# Side-chain swaps in a nanobody designed against YoeB

## The target and its site

YoeB is a bacterial mRNA interferase, a toxin that cleaves messenger RNA. The site studied here spanned helices, strands and loops and mixed hydrophobic with charged side chains.

Target sequence: MTVVVYVHYTSDFRRAYRKLPRNIQDAVDKKDKLFRGNPHHPGLKTHKLHKPLKGLWSFWVTRDYRVLFEFIKDGAVFYDVGTHDIYS

Starting nanobody (126 residues): QVQLVESGGGPVEAGGSLRLSCAASGRTDGIYAMAWFRQAPGKEREFLSVLIREVPGASIADSVKGRFTMSRDPAKITVYLQMNGLKPEDTAVYYCAAGSTRRLALLSSPKGYDDWGQGTQVTVSS

The two are predicted to dock like this:
């Protein structure tokens, strides 16, 4: 299922988002809209994570920022957002 | 500071099962991930499984996939390792670890964890 009906934001995601610079928050908001329309849009560079986090996914907010998420039935759960260093 | 207490280890026959528990106490509000490792004599610590805060599913190392599962008690900072189909090769000291790093690449390495339990011995007889 590639249609995203809704997105749930965890407490960790909300806390991390609030600490982001305003321009990055704006980028997250734009990418969230893009994700909801097509989670595999080329501009997101959506990809599965490997060890140890199999089953989790990431997409690009900017070159340096990523969202950690999981697909669920009819939607997604956003777990965290931060610099790519936390995902590499 | 976080205190971790493992329990549930002991001797078991090959093919048997054990359930390990790890209870966390102290300043647990900073824990981002809890993991199980094991160390057999003469070997380095081996990553087995990790649960990340708010992520419902555990990640499991390929070497034990299908036999081991990790879970948590939502009411407590307690994690479990269910071990089925035990083999003599599973004989090791099993460690629980807790870490605050969000650097995901470190979560399969002992370097990603700040606090460790004393370990519990699992001995699988043939």
């Amino acid at each position: 299922m590639t249609v995203v009906v809704y997105v749930h934001y965890t407490s960790d995601f909300r806390r991390a988002y609030r600490k982001l610079p305003r321009n990055i928050q704006d980028a997250v908001d734009k990418k969230d809209k893009l994700f909801r329309g097509n989670p595999h849009h080329p501009g997101l560079k959506t990809h599965k994570l490997h060890k140890p986090l199999k089953g989790l996914w990431s997409f690009w907010v900017t070159r340096d920022y990523r969202v950690l998420f999981e697909f669920i039935k009819d939607g997604a759960v956003f777990y965290d957002v931060g610099t790519h260093d936390i995902y590499s | 500071q976080v205190q971790l207490v493992e329990s549930g280890g002991g001797p078991v026959e090959a093919g048997g099962s054990l359930r390990l528990s790890c209870a966390a106490s102290g300043r647990t509000d900073g824990i981002y991930a809890m993991a199980w490792f094991r160390q057999a004599p003469g070997k380095e610590r081996e990553f087995l499984s990790v649960l990340i805060r708010e992520v419902p599913g555990a990640s499991i190392a390929d070497s034990v996939k299908g036999r081991f599962t990790m879970s948590r008690d939502p009411a407590k900072i307690t994690v479990y390792l269910q071990m089925n189909g035990l083999k003599p090769e599973d004989t090791a000291v099993y460690y629980c670890a807790a870490g605050s790093t969000r650097r995901l690449a470190l979560l399969s390495s002992p370097k990603g964890y700040d606090d460790w339990g004393q370990g519990t011995q699992v001995t699988v007889s043939s």

Numbering runs sequentially along each chain, not by an antibody scheme. Target residues at the site included Thr10, Ser11, Asp12 and Arg15; Pro52, Leu53, Lys54 and Leu56; and Leu68, Tyr79, Asp80, Ile86 and Tyr87. All structures and outcomes were computed, not measured. Each candidate carried swaps in the nanobody and was compared with the running best, initially the starting design.

## R102G

Arg102 in CDR3 formed a salt bridge with target Asp80 and a hydrogen bond to the target's Val81 backbone. Its swap to glycine gave a predicted loss. No reliable pose emerged, plausibly because glycine has no side chain to make either bond.

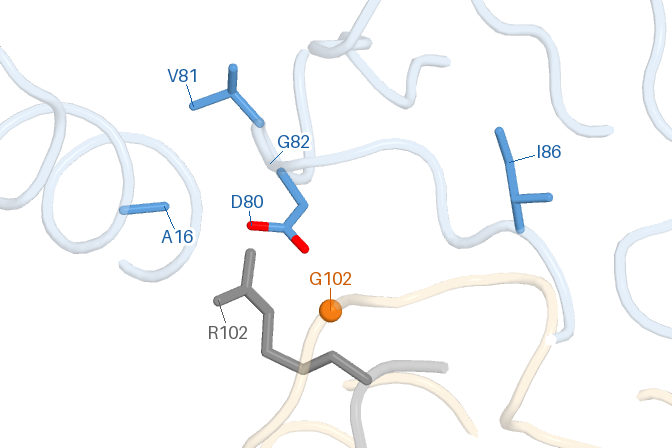
R102G near target Asp80 and Val81, with the old side chain gray, the new one orange and target residues blue. Here and below, any dashes link polar atoms that lie close in one sampled model; the text follows the consensus of the predictions, so the two can differ.

## E54F+P56R+L104F

In CDR2, Glu54 hydrogen-bonded to the target's Thr10–Asp12 segment and Pro56 lay against target Tyr79. CDR3's Leu104 touched target Leu53, Leu68, Ile86 and Tyr87. The candidate ranked worse. Its placement was uncertain, and no single swap could be blamed.

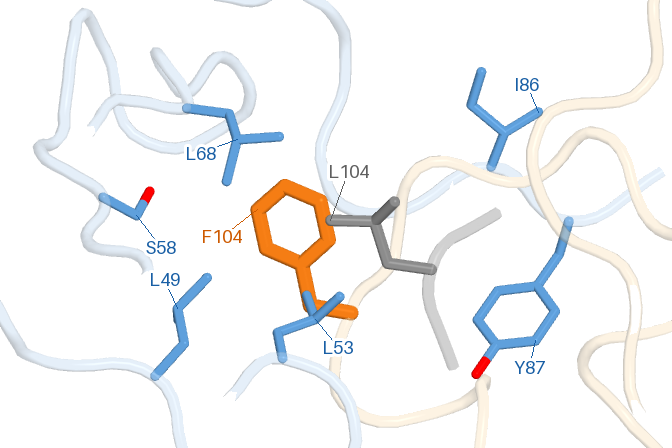
L104F among target Leu53, Leu68, Ile86 and Tyr87.

## V55I+S59R+S108V

Val55 in CDR2 rested on target Leu56 and Tyr79. Ser59 (CDR2) and Ser108 (CDR3) both touched target Pro52, Ser59 also bonding to its backbone. The modelled interface improved, and this candidate became the running best.

Ile55 and Val108 kept their predecessors' partners, while Arg59 lay across target Pro52 and Leu56 and hydrogen-bonded to the Lys54 backbone. The binder's Phe47 and Ile52 lost their packing contacts, and Arg102 its backbone bond. Fuller coverage of a hydrophobic surface may have outweighed these losses, though no swap could be credited individually.

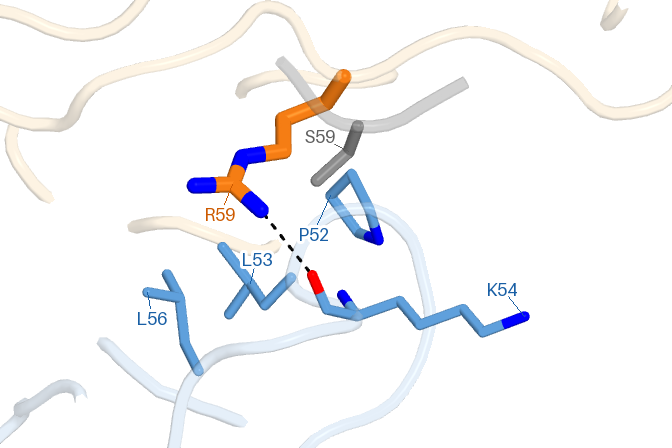
S59R beside target Pro52, Leu53, Lys54 and Leu56.

## Y32Q

Tyr32 in CDR1 had initially hydrogen-bonded to target Asp80 but now only grazed it and Asp12. Glutamine was predicted to be very harmful. The complex had no dependable pose, an effect that such marginal contacts did not explain.

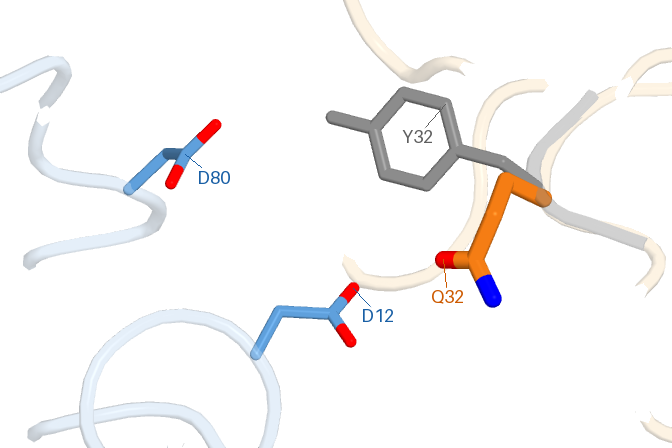
Y32Q near target Asp12 and Asp80, with the variant overlaid on the earlier pose.

## I55F+R102K+V108F

The binder's Ile55 contacted target Leu56 and Tyr79, Arg102 paired with target Asp80, and Val108 touched target Pro52. Swapping all three brought a large predicted loss. No convincing pose was found; crowding by the phenylalanines and lysine's shorter reach were both possible causes.

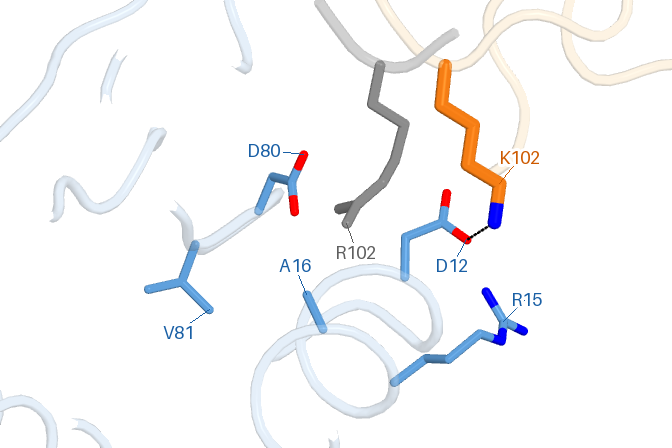
R102K with target Asp12, Arg15 and Asp80.

## E54Q

The binder's Glu54 hydrogen-bonded to target Thr10 and the backbone of Ser11 and Asp12, but its negative charge sat close to that of Asp12. Glutamine produced a large predicted gain and was carried forward.

Gln54 hydrogen-bonded to target Thr10, Ser11 and the Asp12 backbone. An amide has nearly the shape of a carboxylate without its charge, so the swap probably relieved repulsion while preserving the polar fit.

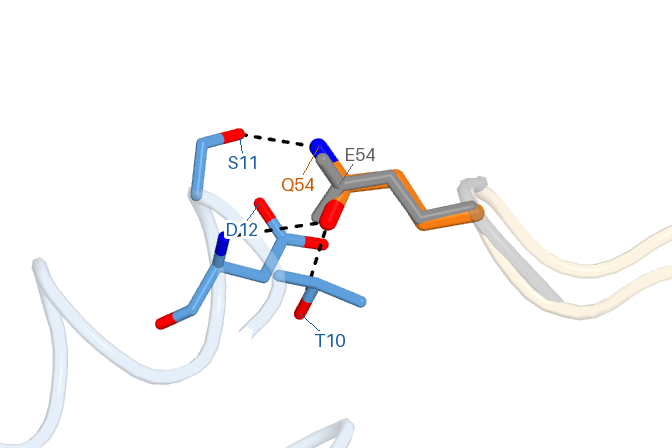
E54Q beside target Thr10, Ser11 and Asp12.

## Q54L

The binder's Gln54 both packed against and hydrogen-bonded to the target's Thr10–Asp12 segment. With leucine, the modelled interface deteriorated sharply. The nanobody could not be placed with confidence, perhaps because a bulky hydrocarbon left the target's polar groups without partners.

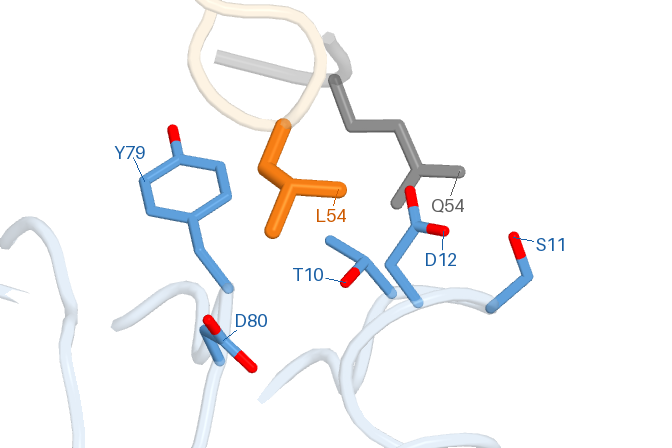
Q54L near target Thr10, Ser11, Asp12 and Tyr79.

## R53K

Arg53 in CDR2 formed a salt bridge with target Asp12 while lying near the like-charged target Arg15. The lysine candidate was far inferior by the score. Lys53 lost the bridge but stayed close to Arg15, apparently retaining the cost of a positive charge without its benefit.

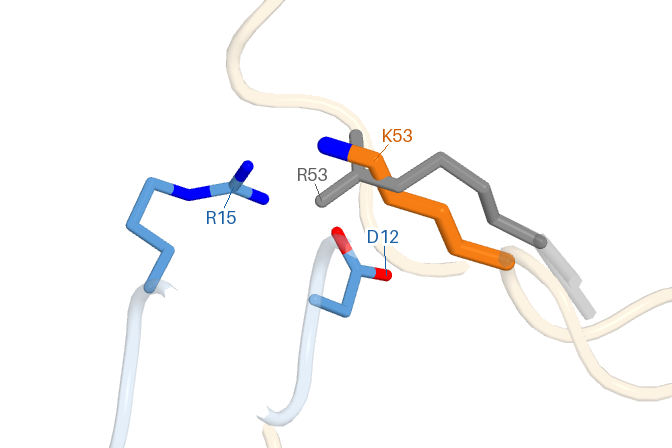
R53K with target Asp12 and Arg15.

## R53K+L104I+V108A

Binder Arg53 paired with target Asp12, and Val108 touched target Pro52. Leu104 packed against target Leu53, Leu68 and Tyr87 and shared a backbone hydrogen bond with Ile86. The candidate ranked far worse. It lacked a reliable pose, and since R53K alone had been very harmful in prediction, little could be concluded about the other swaps.

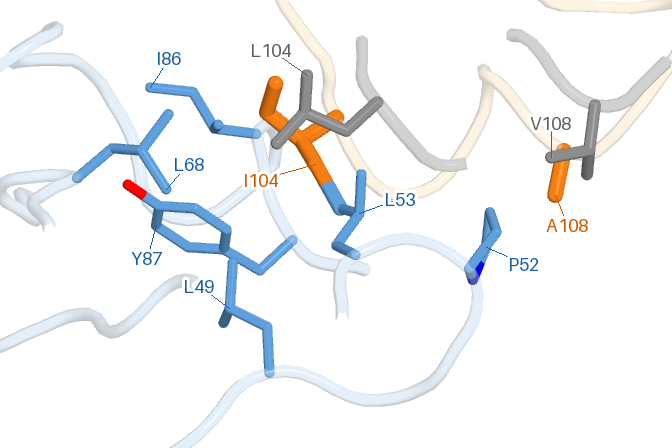
L104I+V108A near target Pro52, Leu53, Leu68, Ile86 and Tyr87.

## Y32K+R102E+V108I

The binder's Tyr32 brushed target Asp12, Arg102 bridged to target Asp80, and Val108 met target Pro52. A large predicted loss followed these swaps. The pose was unresolved. Glu102 would have faced an aspartate of like charge, although its effect could not be separated from the others.

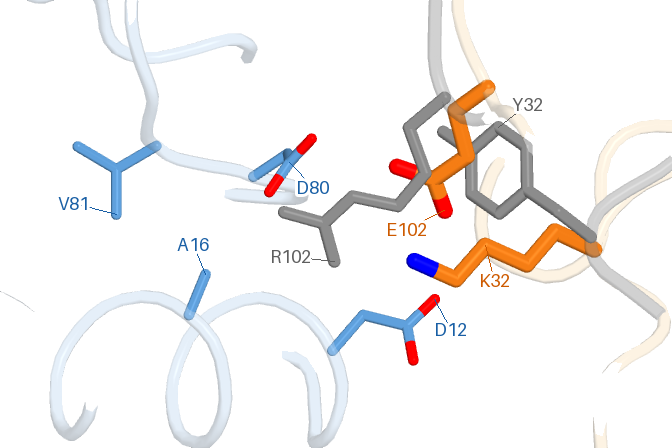
Y32K+R102E near target Asp12 and Asp80, with the variant overlaid on the earlier pose.

## Q54V

Binder Gln54 offered hydrogen bonds to target Thr10, Ser11 and Asp12. Valine ranked worse. Val54 merely packed against target Asp12 and Asp80, while binder Tyr32, Ile55 and Arg102 gained contacts with target Asp80, Leu68 and Ile86, respectively. These seemingly did not compensate for the missing amide.

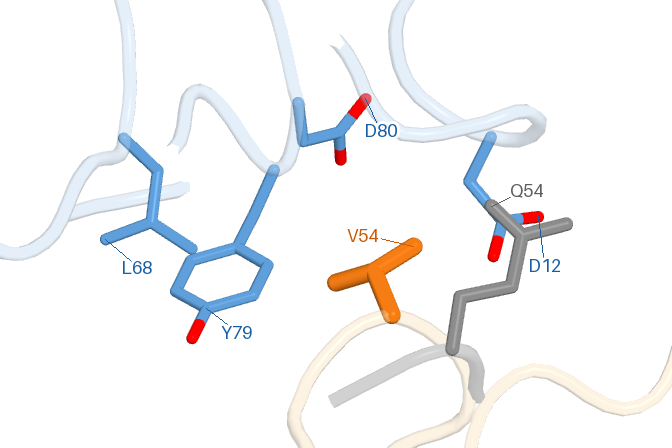
Q54V near target Asp12, Tyr79 and Asp80, with the old binder overlaid on the new pose.

## Y32N

Binder Tyr32 made only glancing contact with target Asp12. Asparagine was much inferior by the score. Asn32 found no stable partner, and binder Gln54 lost its packing on target Thr10 and its bond to the Asp12 backbone. The aromatic ring may therefore have supported the neighbouring binding loops indirectly.

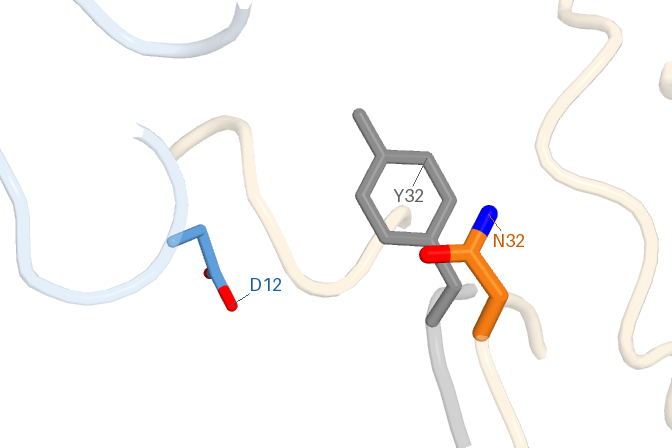
Y32N near target Asp12.

## L104Y

Binder Leu104 sat against target Leu53, Leu68 and Tyr87, its backbone hydrogen-bonded to that of Ile86. Tyrosine was predicted to be helpful, and the candidate became the running best.

Tyr104 kept the backbone bond, packed against target Leu53, Leu68 and Ile86, and added a hydrogen bond to Asp80. It likely suited a hydrophobic patch with an acidic edge, offering a ring to the former and a hydroxyl to the latter.

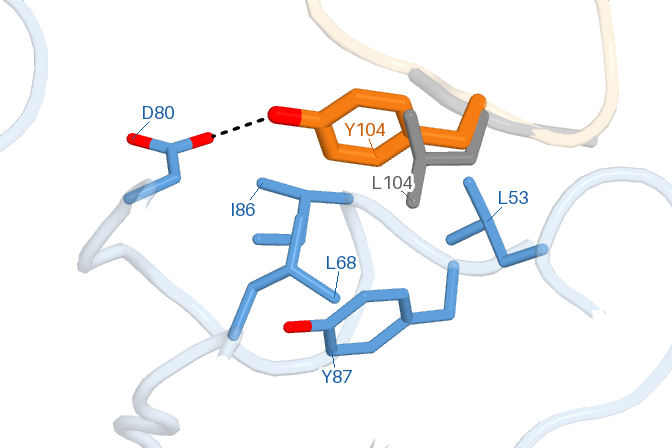
L104Y among target Leu53, Leu68, Asp80, Ile86 and Tyr87.

## Q54G

The binder's Gln54 still hydrogen-bonded along target Thr10–Asp12. The modelled interface deteriorated with glycine. Gly54 scarcely reached target Thr10, Asp12 and Tyr79; binder Arg102 regained its bond to the Val81 backbone, and Ala105 left target Ser88. As with valine and leucine, the absent side-chain hydrogen bonds were the likely cause.

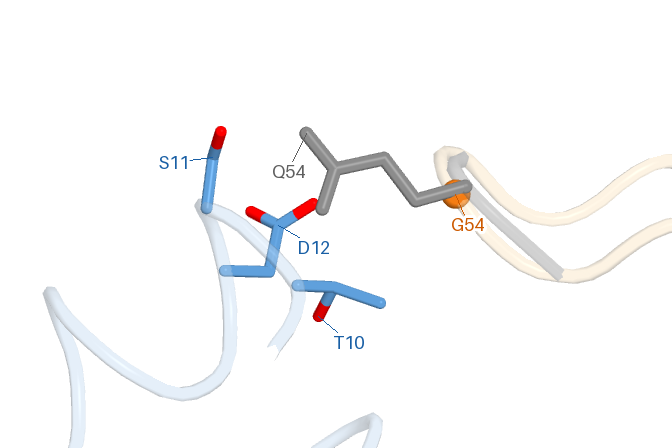
Q54G beside target Thr10, Ser11 and Asp12.

## Y104R

Binder Tyr104 joined the target's Leu53, Leu68 and Ile86 patch to Asp80. Arginine ranked far worse. Arg104 made no salt bridge with Asp80, instead lying against target Pro52, Leu53, Tyr87 and Ser88 and bonding to the Tyr87 backbone. The backbone bond with Ile86 disappeared, and binder Gln54 no longer packed against target Thr10. A charged side chain was probably ill suited to this hydrophobic patch.

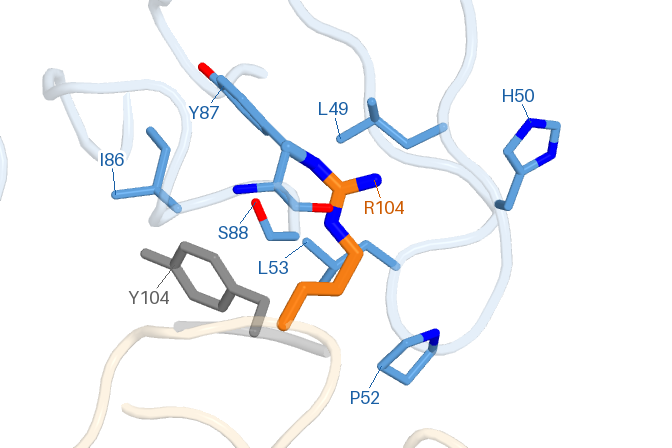
Y104R near target Pro52, Leu53, Ile86, Tyr87 and Ser88.

## R53S

Binder Arg53 remained paired with target Asp12 and close to target Arg15. Serine was predicted to be harmless, ranking about the same, and the running best was retained. Ser53 hydrogen-bonded to Asp12 without bringing a charge near Arg15. Taken with the lysine result, this suggested that engaging Asp12 mattered more than being positive.

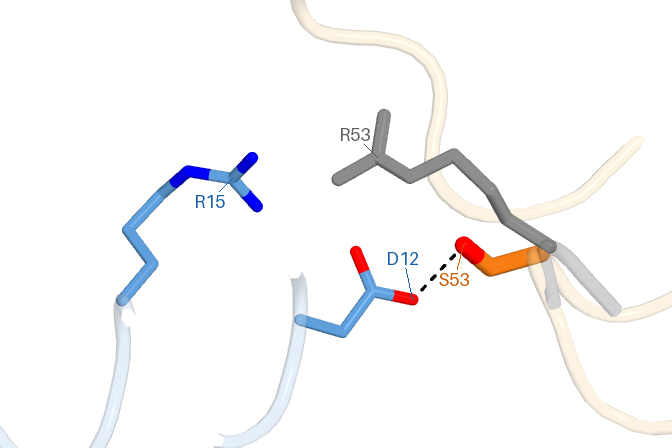
R53S with target Asp12 and Arg15.

## R102F

Binder Arg102 held its salt bridge with target Asp80. Phenylalanine caused a large predicted loss. Phe102 only skimmed target Asp80 and Ile86, and new contacts from binder Tyr32 to Asp80 and Leu107 to target Pro52 were apparently insufficient. Like the glycine candidate, this one pointed to the value of the charge pair.

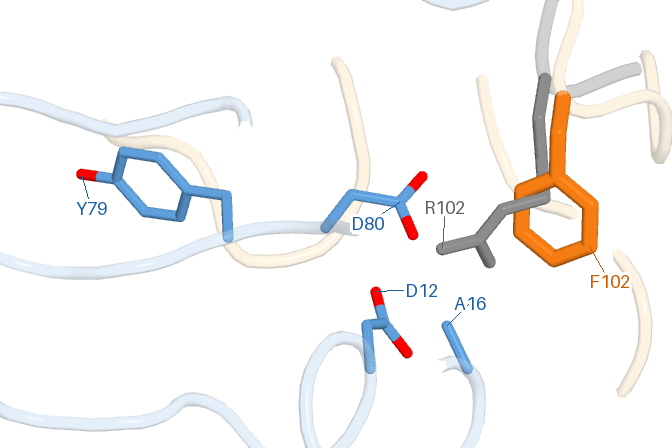
R102F near target Asp12, Tyr79 and Asp80.

## I55T

Binder Ile55 packed against both Leu56 and Tyr79 of the target. With threonine, the modelled interface deteriorated greatly. Thr55 kept Tyr79 but lost Leu56, while binder Pro56 gained contact with target Glu70. The smaller, more polar side chain probably covered this hydrophobic surface poorly.

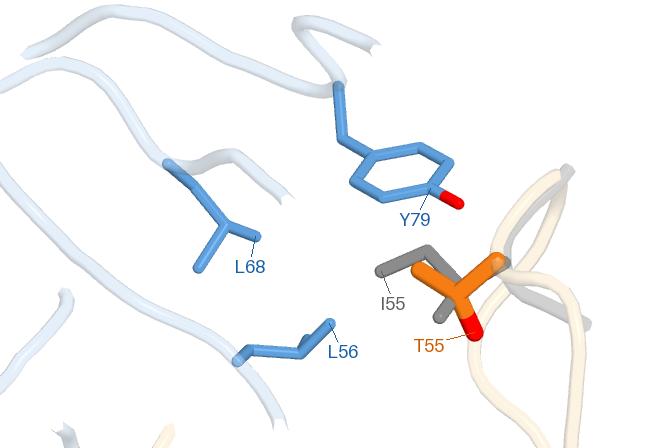
I55T near target Leu56, Leu68 and Tyr79.

## The resulting design

The best design overall carried E54Q+V55I+S59R+L104Y+S108V. It ranked far better than the start, and its interface was predicted with confidence.

Final nanobody: QVQLVESGGGPVEAGGSLRLSCAASGRTDGIYAMAWFRQAPGKEREFLSVLIRQIPGARIADSVKGRFTMSRDPAKITVYLQMNGLKPEDTAVYYCAAGSTRRYALLVSPKGYDDWGQGTQVTVSS

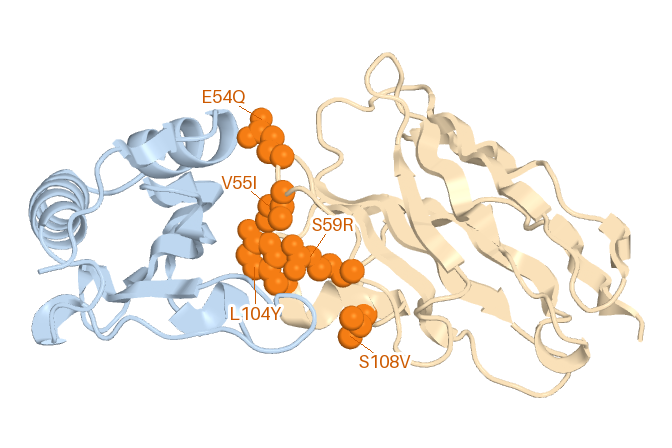
The whole final complex, with the target pale blue, the binder pale orange and side chains differing from the start as orange spheres.

## What YoeB wants from a binder

The predictions favored an interface carried by CDR2 and CDR3. Facing the target's Thr10–Asp12 segment, they preferred neutral, hydrogen-bonding glutamine at binder position 54 over glutamate, hydrophobic side chains or glycine. Position 53 did best when it engaged target Asp12, through either arginine or serine, and fared poorly as lysine.

At target Asp80, the models favored a salt bridge from binder Arg102 and a hydrogen bond from Tyr104, whose ring also covered target Leu53, Leu68 and Ile86. Binder position 55 suited an aliphatic side chain spanning target Leu56 and Tyr79. Arg59 and Val108 covered target Pro52, although their benefit was seen only together with Ile55.

The predictions also argued against glycine or phenylalanine at binder position 102, arginine at 104, threonine at 55, and replacing Tyr32 with an amide side chain, however little that tyrosine touched the target.